# An antibody Fv against a DUF86 domain-containing protein

A methionine sits amid the helical site on this DUF86 domain-containing protein, with both hydrophobic and charged side chains around it. All structures and outcomes described here are computed, not measured at the bench.

Target: MKKTDLVYVQDMIASINQIEKFLKETDFDGFVQDDRTQFAVFYALEVVGEAANKLSKEFRAENSQVPVREAVEMRNILIHGYDEIKLEIVWKTIYDHVFPLRKQLEEIAANIPLDQR

Starting Fv: VH: QVQLQQSGPRLVRPSQTLSLTCAISGDSVSKSLVIWSWIRQSPSRGLEWLGRTLGDENSSNDYAVSVKSRITVNPDTSRNQFTLQLNSVTPEDTALYYCARSEIPFLNIRSFHFQYWGQGTLVTVSS VL: QSALTQPASVSGSPGQSITISCTGTSSDVGNIKYVNWYQQHPDKAPKVLLYEVSRRASGVSSRFSGSKSGNTASLTISGLQAEDQADYHCSSYAKGNLVVFGGGTKLTVL

In silico complex, binder last:
Amino acid sequence: MKKTDLVYVQDMIASINQIEKFLKETDFDGFVQDDRTQFAVFYALEVVGEAANKLSKEFRAENSQVPVREAVEMRNILIHGYDEIKLEIVWKTIYDHVFPLRKQLEEIAANIPLDQR
Amino acid sequence: QVQLQQSGPRLVRPSQTLSLTCAISGDSVSKSLVIWSWIRQSPSRGLEWLGRTLGDENSSNDYAVSVKSRITVNPDTSRNQFTLQLNSVTPEDTALYYCARSEIPFLNIRSFHFQYWGQGTLVTVSS
Amino acid sequence: QSALTQPASVSGSPGQSITISCTGTSSDVGNIKYVNWYQQHPDKAPKVLLYEVSRRASGVSSRFSGSKSGNTASLTISGLQAEDQADYHCSSYAKGNLVVFGGGTKLTVL
Repeated sequence: MKKTDLVYVQDMIASINQIEKFLKETDFDGFVQDDRTQFAVFYALEVVGEAANKLSKEFRAENSQVPVREAVEMRNILIHGYDEIKLEIVWKTIYDHVFPLRKQLEEIAANIPLDQR
Repeated sequence: QVQLQQSGPRLVRPSQTLSLTCAISGDSVSKSLVIWSWIRQSPSRGLEWLGRTLGDENSSNDYAVSVKSRITVNPDTSRNQFTLQLNSVTPEDTALYYCARSEIPFLNIRSFHFQYWGQGTLVTVSS
Repeated sequence: QSALTQPASVSGSPGQSITISCTGTSSDVGNIKYVNWYQQHPDKAPKVLLYEVSRRASGVSSRFSGSKSGNTASLTISGLQAEDQADYHCSSYAKGNLVVFGGGTKLTVL
């Protein structure tokens, strides 16, 4: 794992924290009716995927349990497949994959030796 | 172990409605980010995807353009199954029908494949 | 006509390697990034071998590999065995959340 990987891990965590803040006290029906929150969430998800794309080969080999490839493809779909996005699938992806991803990243960041921070 | 067990009639008359059922064991029809599809196979058209549901009764479904005006796919959470209804059948609808299960990796609806298949039901549409 | 073109048949001898092609033939299927491959023995449902061009499904032998170049995806079977005799189908995403299949390839092991 390279020193710059910690920066990208922290960028991903920060962006996922923003998604949680944007969705605070919102249910799915509220999300569907709130264009402003939808755009904010889409942008934050793109940032997650962009930071994931910058993670080194060494990070990916050492942390094969982290769904880096899937996060990168998520960004590509948001940018290039925008008109095919289903809000139900976005909502389920956030709760089933993106929030669990944050926990994995936090554990990785917490276990980094002090001389590599 | 996920298993898909199909049932339904093997002979349907022209103009009638073809109805097939796919019963699920080892999984829930309402499982998040899972797609349930119907696919058919004939000598003249090969494998042909017909449509899918996400398993929530309020979810939007997707159907192949060729059958969109005649097809309905319905999940049934109480019986843990999903159904195919194809209206106004003709002899061209004679085929081996399969149900199938897929997962969506994150929000990437372009990257799904059929992991589990039912045993197949040969449906003949004939007078 | 299918939007994915496969050869109708291929043949090989035990121990050889063979390749089956799958070529996109319309703008709706131009991105062969999400190509899947299925094996189907007589009177059986198809079984997924590869997805996303080259990723092997669980329990699938490393003798099965996939690649792409331009608009063509390829399934390669190395160390050909008698039980590999089957039909092989490719599939891909088509615009509008549709799935399309190739016409299928019958592999004969001689």

Numbering runs sequentially along each chain. Binder residues carry a VH or VL prefix, while unprefixed residues, such as that methionine, Met74, belong to the target.

## CDR-H3 and its neighbors

How does VH P105L with VL I32Y compare with the start?

It ranks far better and becomes the current lead. VL Tyr32, like the isoleucine before it, makes no lasting contact, and VH Leu105 only grazes Glu70 and His97. Next door, VH Phe106 trades packing against Ala71 and Thr93 for Val98 and a backbone hydrogen bond to His97. Removing proline may free the loop to settle differently, though neither substitution is tested alone.

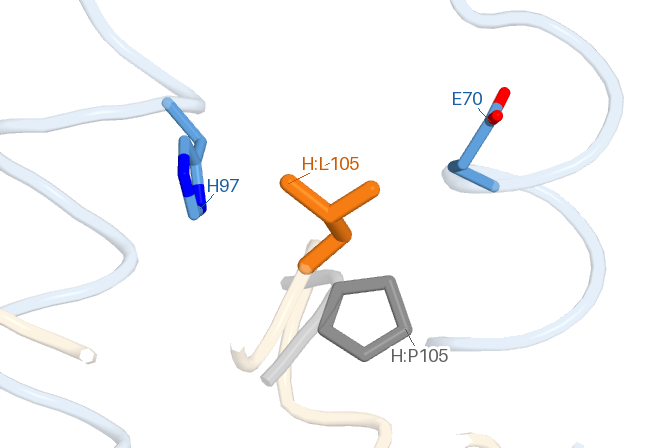
VH P105L near Glu70 and His97, with the old side chain gray, the new one orange and target residues blue. Each close-up shows one of several predicted models, with close polar atoms joined by dashes; the text follows the consensus of the predictions, so the two can differ.

What happens with VH F106N/N108F?

The mutant ranks worse, and its pose changes. VH Phe106 originally fills a pocket lined by Pro67, Glu70, Met74, His97, Val98 and Leu101, whereas asparagine rests only against His97. VH Phe108 leaves Ile77 and takes over part of the pocket, missing Val98 and Leu101. The relocated ring appears to be an incomplete replacement.

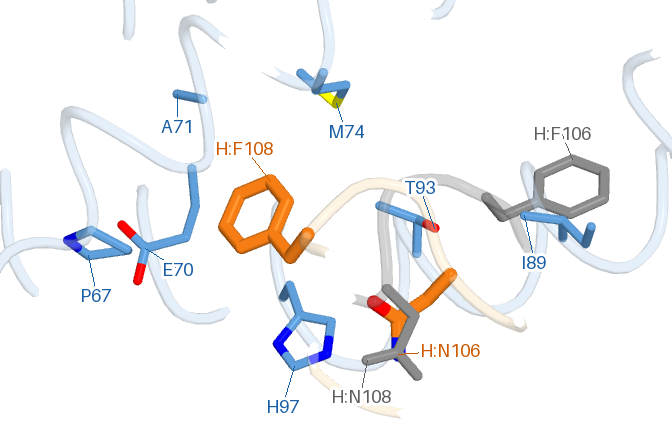
VH F106N/N108F near Pro67, Met74 and His97, with the old binder overlaid on the new pose.

How does VH L107M with VL E52W fare?

It ranks about the same, so the current lead stays. VH Met107 keeps most of leucine's hydrophobic contacts, exchanging Ile89 for Ile85. VL Trp52 replaces a salt bridge to Arg69 with a backbone hydrogen bond and packing along Arg69, Glu70 and Glu73. Elsewhere, a salt bridge to Glu70 forms while those to Lys86 and Lys92 vanish. Gains and losses may cancel.

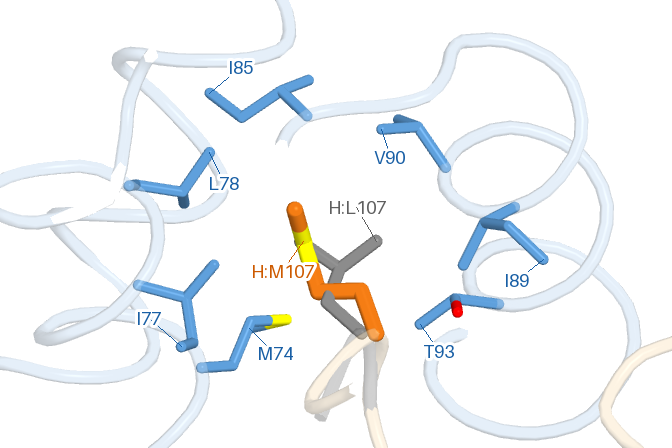
VH L107M among Met74, Leu78, Ile85, Ile89 and Val90.

Where does VH N58I/L105P land?

It ranks worse. VH Ile58 reaches Phe28, where asparagine had no partner, but VH Pro105 no longer brushes His97, and VH Ser60 loses its hydrogen bond to Lys86. Renewed stiffness in CDR-H3 is a plausible cause.

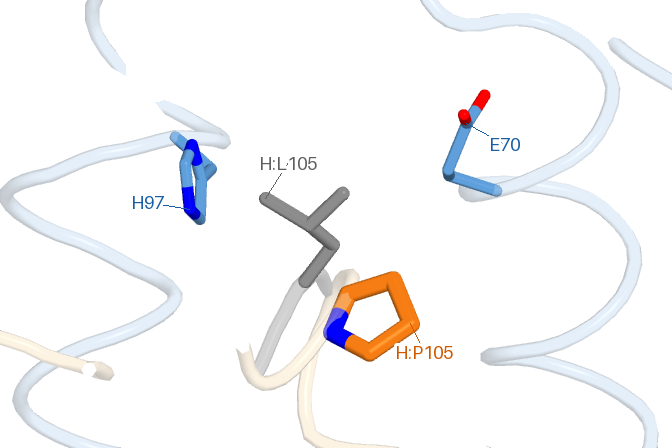
VH L105P beside Glu70 and His97.

## The VH loops and Lys86

What follows from VH I35L/S60H?

This mutant ranks better, and both substitutions carry forward. VH His60 lies against Lys86, replacing serine's hydrogen bond with a broader surface. VH position 35 has no stable target contact with either side chain, so any contribution from it is presumably indirect.

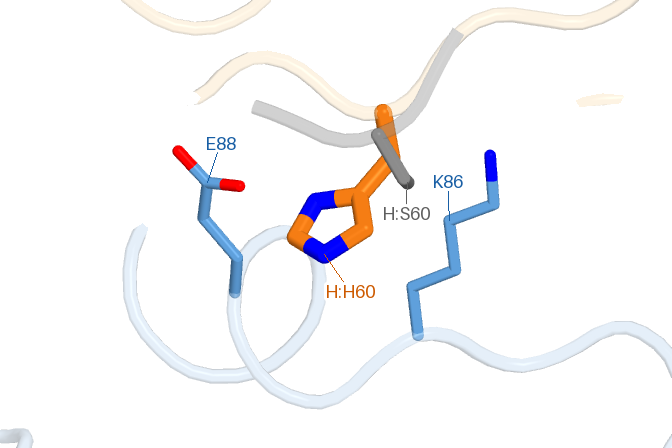
VH S60H beside Lys86 and Glu88.

And VH L35I/L105P?

The pair ranks far worse. Neither position touches the target much, yet VH Phe106 loses Leu101 and its hydrogen bond to His97, and VH His60 comes away from Lys86. Proline again seems to act through its neighbor.

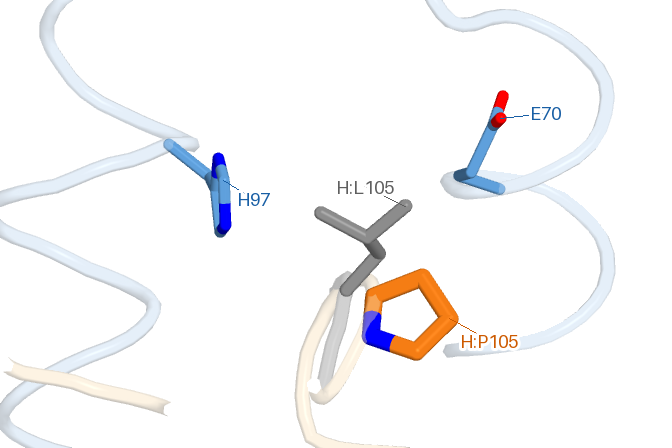
VH L105P near Glu70 and His97.

## The charged rim: Arg69, Glu73 and Glu84

What does VL R55E/L98P do?

It ranks better and becomes the current lead. VL Arg55 held a positive charge close to Arg69, while glutamate keeps the packing and turns that repulsion into a salt bridge. VL position 98 has no consistent contact before or after, making the charge reversal the likelier explanation.

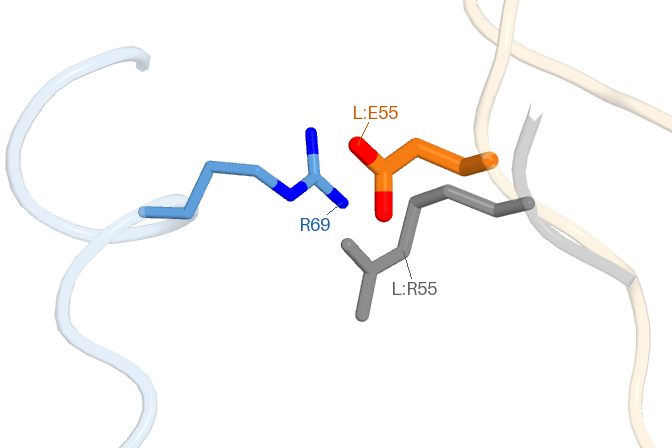
VL R55E beside Arg69.

How does VH R110G with VL E55R compare?

It ranks far worse. Glycine gives up both the packing of VH Arg110 against Ile77 and its salt bridge to Glu84, and VL Tyr93 also loses its hydrogen bond to Glu84. Meanwhile, VL Arg55 again faces the like charge of Arg69. Both substitutions probably cost something.

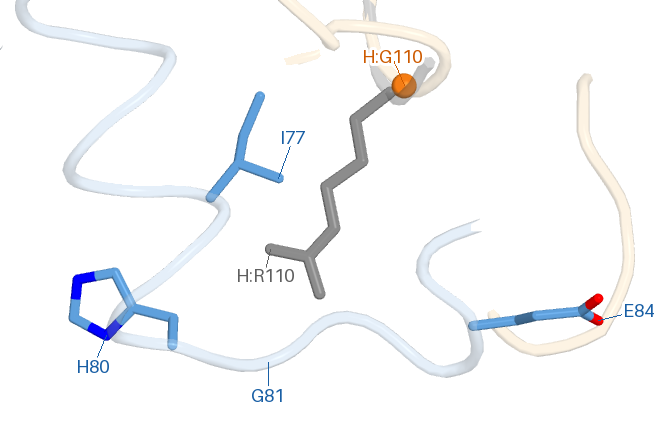
VH R110G near Ile77, His80, Gly81 and Glu84.

What about VL Y34K/Y51Q?

This mutant ranks far worse. VL Tyr34 both packs against Glu73 and hydrogen-bonds to it. Lysine forms a salt bridge instead, but neighboring VL Lys33 loses its own, suggesting that the lysines compete for one carboxylate. VL Gln51 also drops tyrosine's faint contact with Arg69.

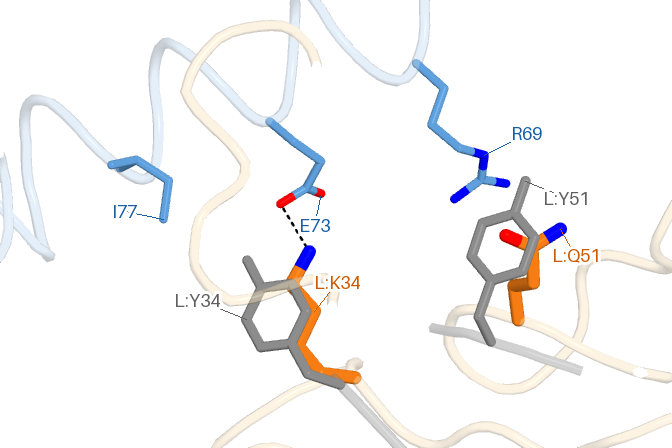
VL Y34K/Y51Q near Arg69, Glu73 and Ile77.

What comes of VH L105P with VL E55R?

Together they rank far worse. The VL Glu55 salt bridge to Arg69 gives way to repulsion, while VH Phe106 shifts back toward Ala71 and Thr93, losing Leu101 and the His97 hydrogen bond. Rim and pocket both appear to suffer.

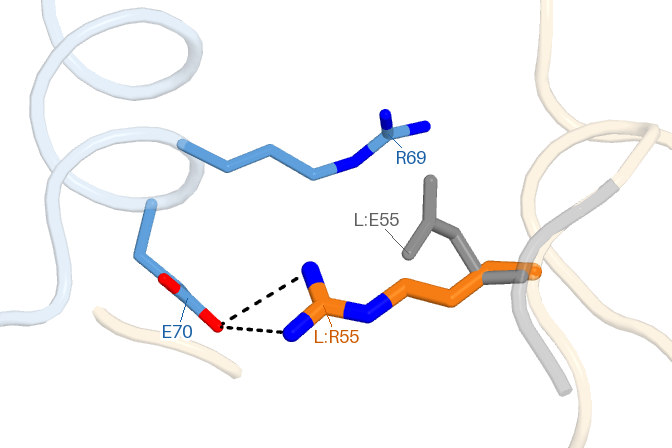
VL E55R beside Arg69 and Glu70.

How does VH S32Y/R110L fare?

It ranks worse. VH Tyr32 leans on Lys92 and Asp96 but lacks serine's hydrogen bond to Asp96. VH Leu110 still covers Ile77 and touches Glu84, yet cannot pair with its charge. Packing seems not to repay the lost polar interactions.

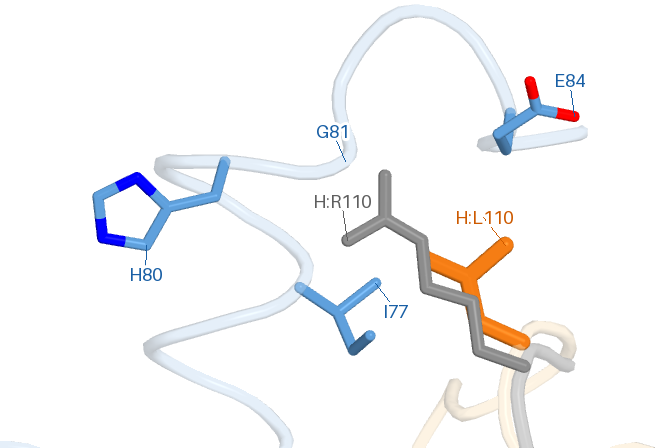
VH R110L near Ile77, His80, Gly81 and Glu84.

## The hydrophobic center and CDR-H2

What is the effect of VH D56N/L107F?

The mutant ranks far worse. VH Asn56 replaces repulsion from Glu88 with a hydrogen bond but forfeits the Lys92 salt bridge. VH Phe107 keeps leucine's partners and adds Ile77, which VH Arg110 then loses. The larger ring may crowd its neighbors.

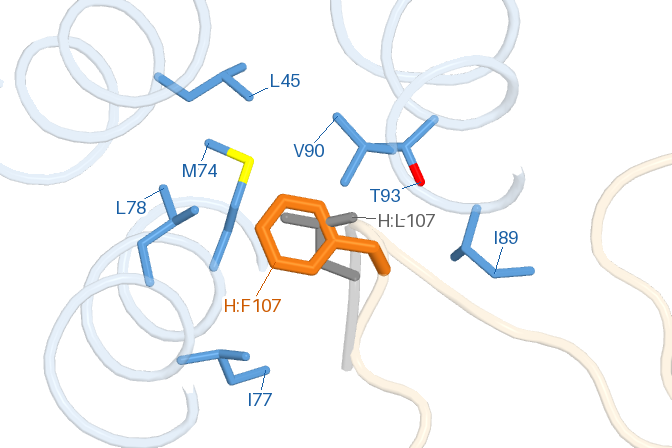
VH L107F among Met74, Ile77, Leu78, Ile89 and Val90.

Where does VH H60S/L105P stand?

It ranks far worse. VH His60 only skims Lys86 in the current lead, so serine gives up little direct contact. The bigger change is at VH Phe106, which loses Val98, Leu101 and its His97 hydrogen bond, pointing again toward proline.

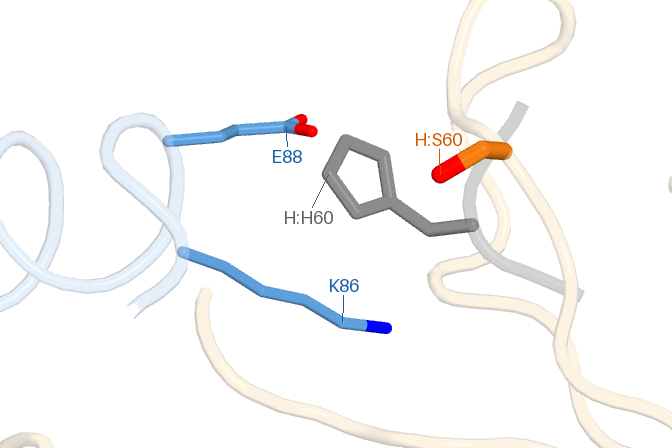
VH H60S beside Lys86 and Glu88.

What if VH L107F is paired with VL Y34I?

That combination ranks far worse. VH Phe107 again gains Ile77 as VH Arg110 loses it. VL Ile34 fails to hold Glu73, and the VL Lys33 salt bridge goes too, so the damage cannot be assigned to either substitution alone.

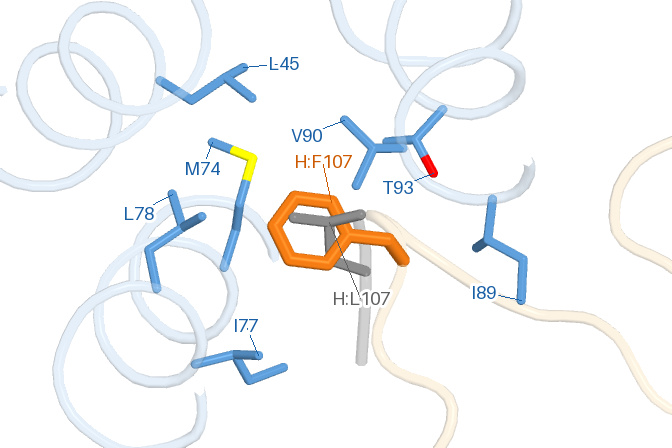
VH L107F near Met74, Ile77, Leu78 and Thr93.

## Around Arg69 and Glu73

How does VL Y34W/E52D compare?

Its rank is essentially unchanged, and the current lead stays. VL Trp34 keeps the packing against Glu73 without tyrosine's hydrogen bond, and VL Asp52 preserves the Arg69 salt bridge. An aromatic face and a negative charge may matter more here than the exact side chains.

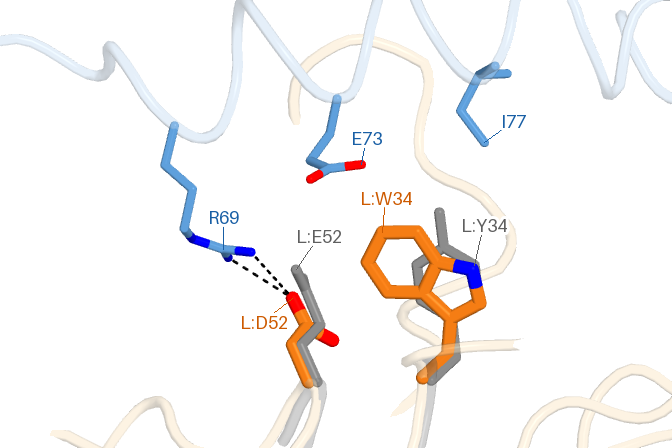
VL Y34W/E52D near Arg69, Glu73 and Ile77.

And VH N108D with VL E55D?

This mutant ranks far worse. VH Asp108 still touches Ile77 but brings a negative charge close to Glu73. The shorter VL Asp55 retains the Arg69 salt bridge without glutamate's packing, and VH Arg110 slips off Ile77. Repulsion is a likely cause, perhaps compounded by the lost packing.

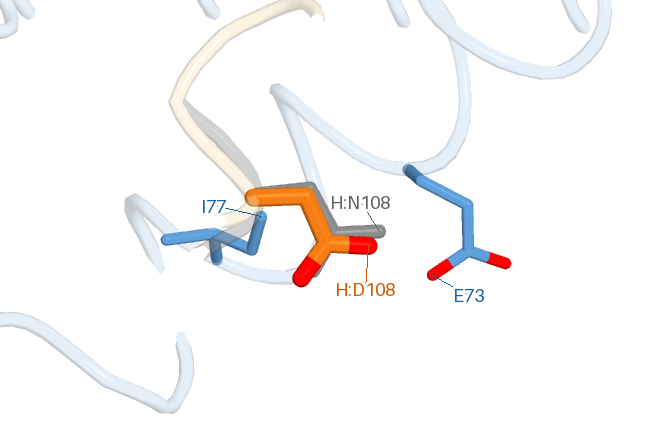
VH N108D beside Glu73 and Ile77.

## The whole interface

The best design overall carries VH I35L/S60H/P105L and VL I32Y/R55E/L98P. It ranks far better than the start, and its interface is predicted with confidence.

Final Fv: VH: QVQLQQSGPRLVRPSQTLSLTCAISGDSVSKSLVLWSWIRQSPSRGLEWLGRTLGDENSHNDYAVSVKSRITVNPDTSRNQFTLQLNSVTPEDTALYYCARSEILFLNIRSFHFQYWGQGTLVTVSS VL: QSALTQPASVSGSPGQSITISCTGTSSDVGNYKYVNWYQQHPDKAPKVLLYEVSERASGVSSRFSGSKSGNTASLTISGLQAEDQADYHCSSYAKGNPVVFGGGTKLTVL

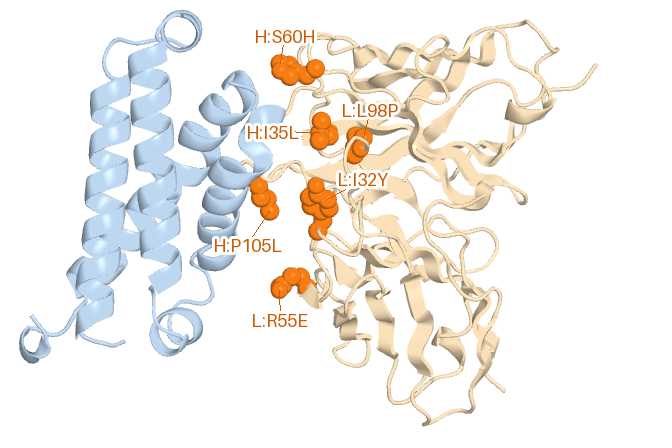
The final complex, with the target pale blue, the binder pale orange and side chains that differ from the start as orange spheres.

The predictions favor a hydrophobic CDR-H3 tip around Met74, with VH Phe106 reaching Val98 and Leu101, and leucine or perhaps methionine at VH position 107 against Leu78 and Val90. VH Leu105 appears to support this arrangement while hardly meeting the target itself.

Around that center, they favor complementary polar groups: acids at VL positions 52 and 55 for Arg69, VL Lys33 and an aromatic at VL position 34 for Glu73, VH Arg110 for Glu84, VH Asp56 for Lys92, and VH Ser32 for Asp96.

They disfavor proline at VH position 105, moving the ring from VH position 106, phenylalanine at VH position 107, removing the charge of VH Arg110, and placing like charges beside Arg69 or Glu73. Because the substitutions come in pairs, each single-position preference is an inference, firmest where it recurs across mutants.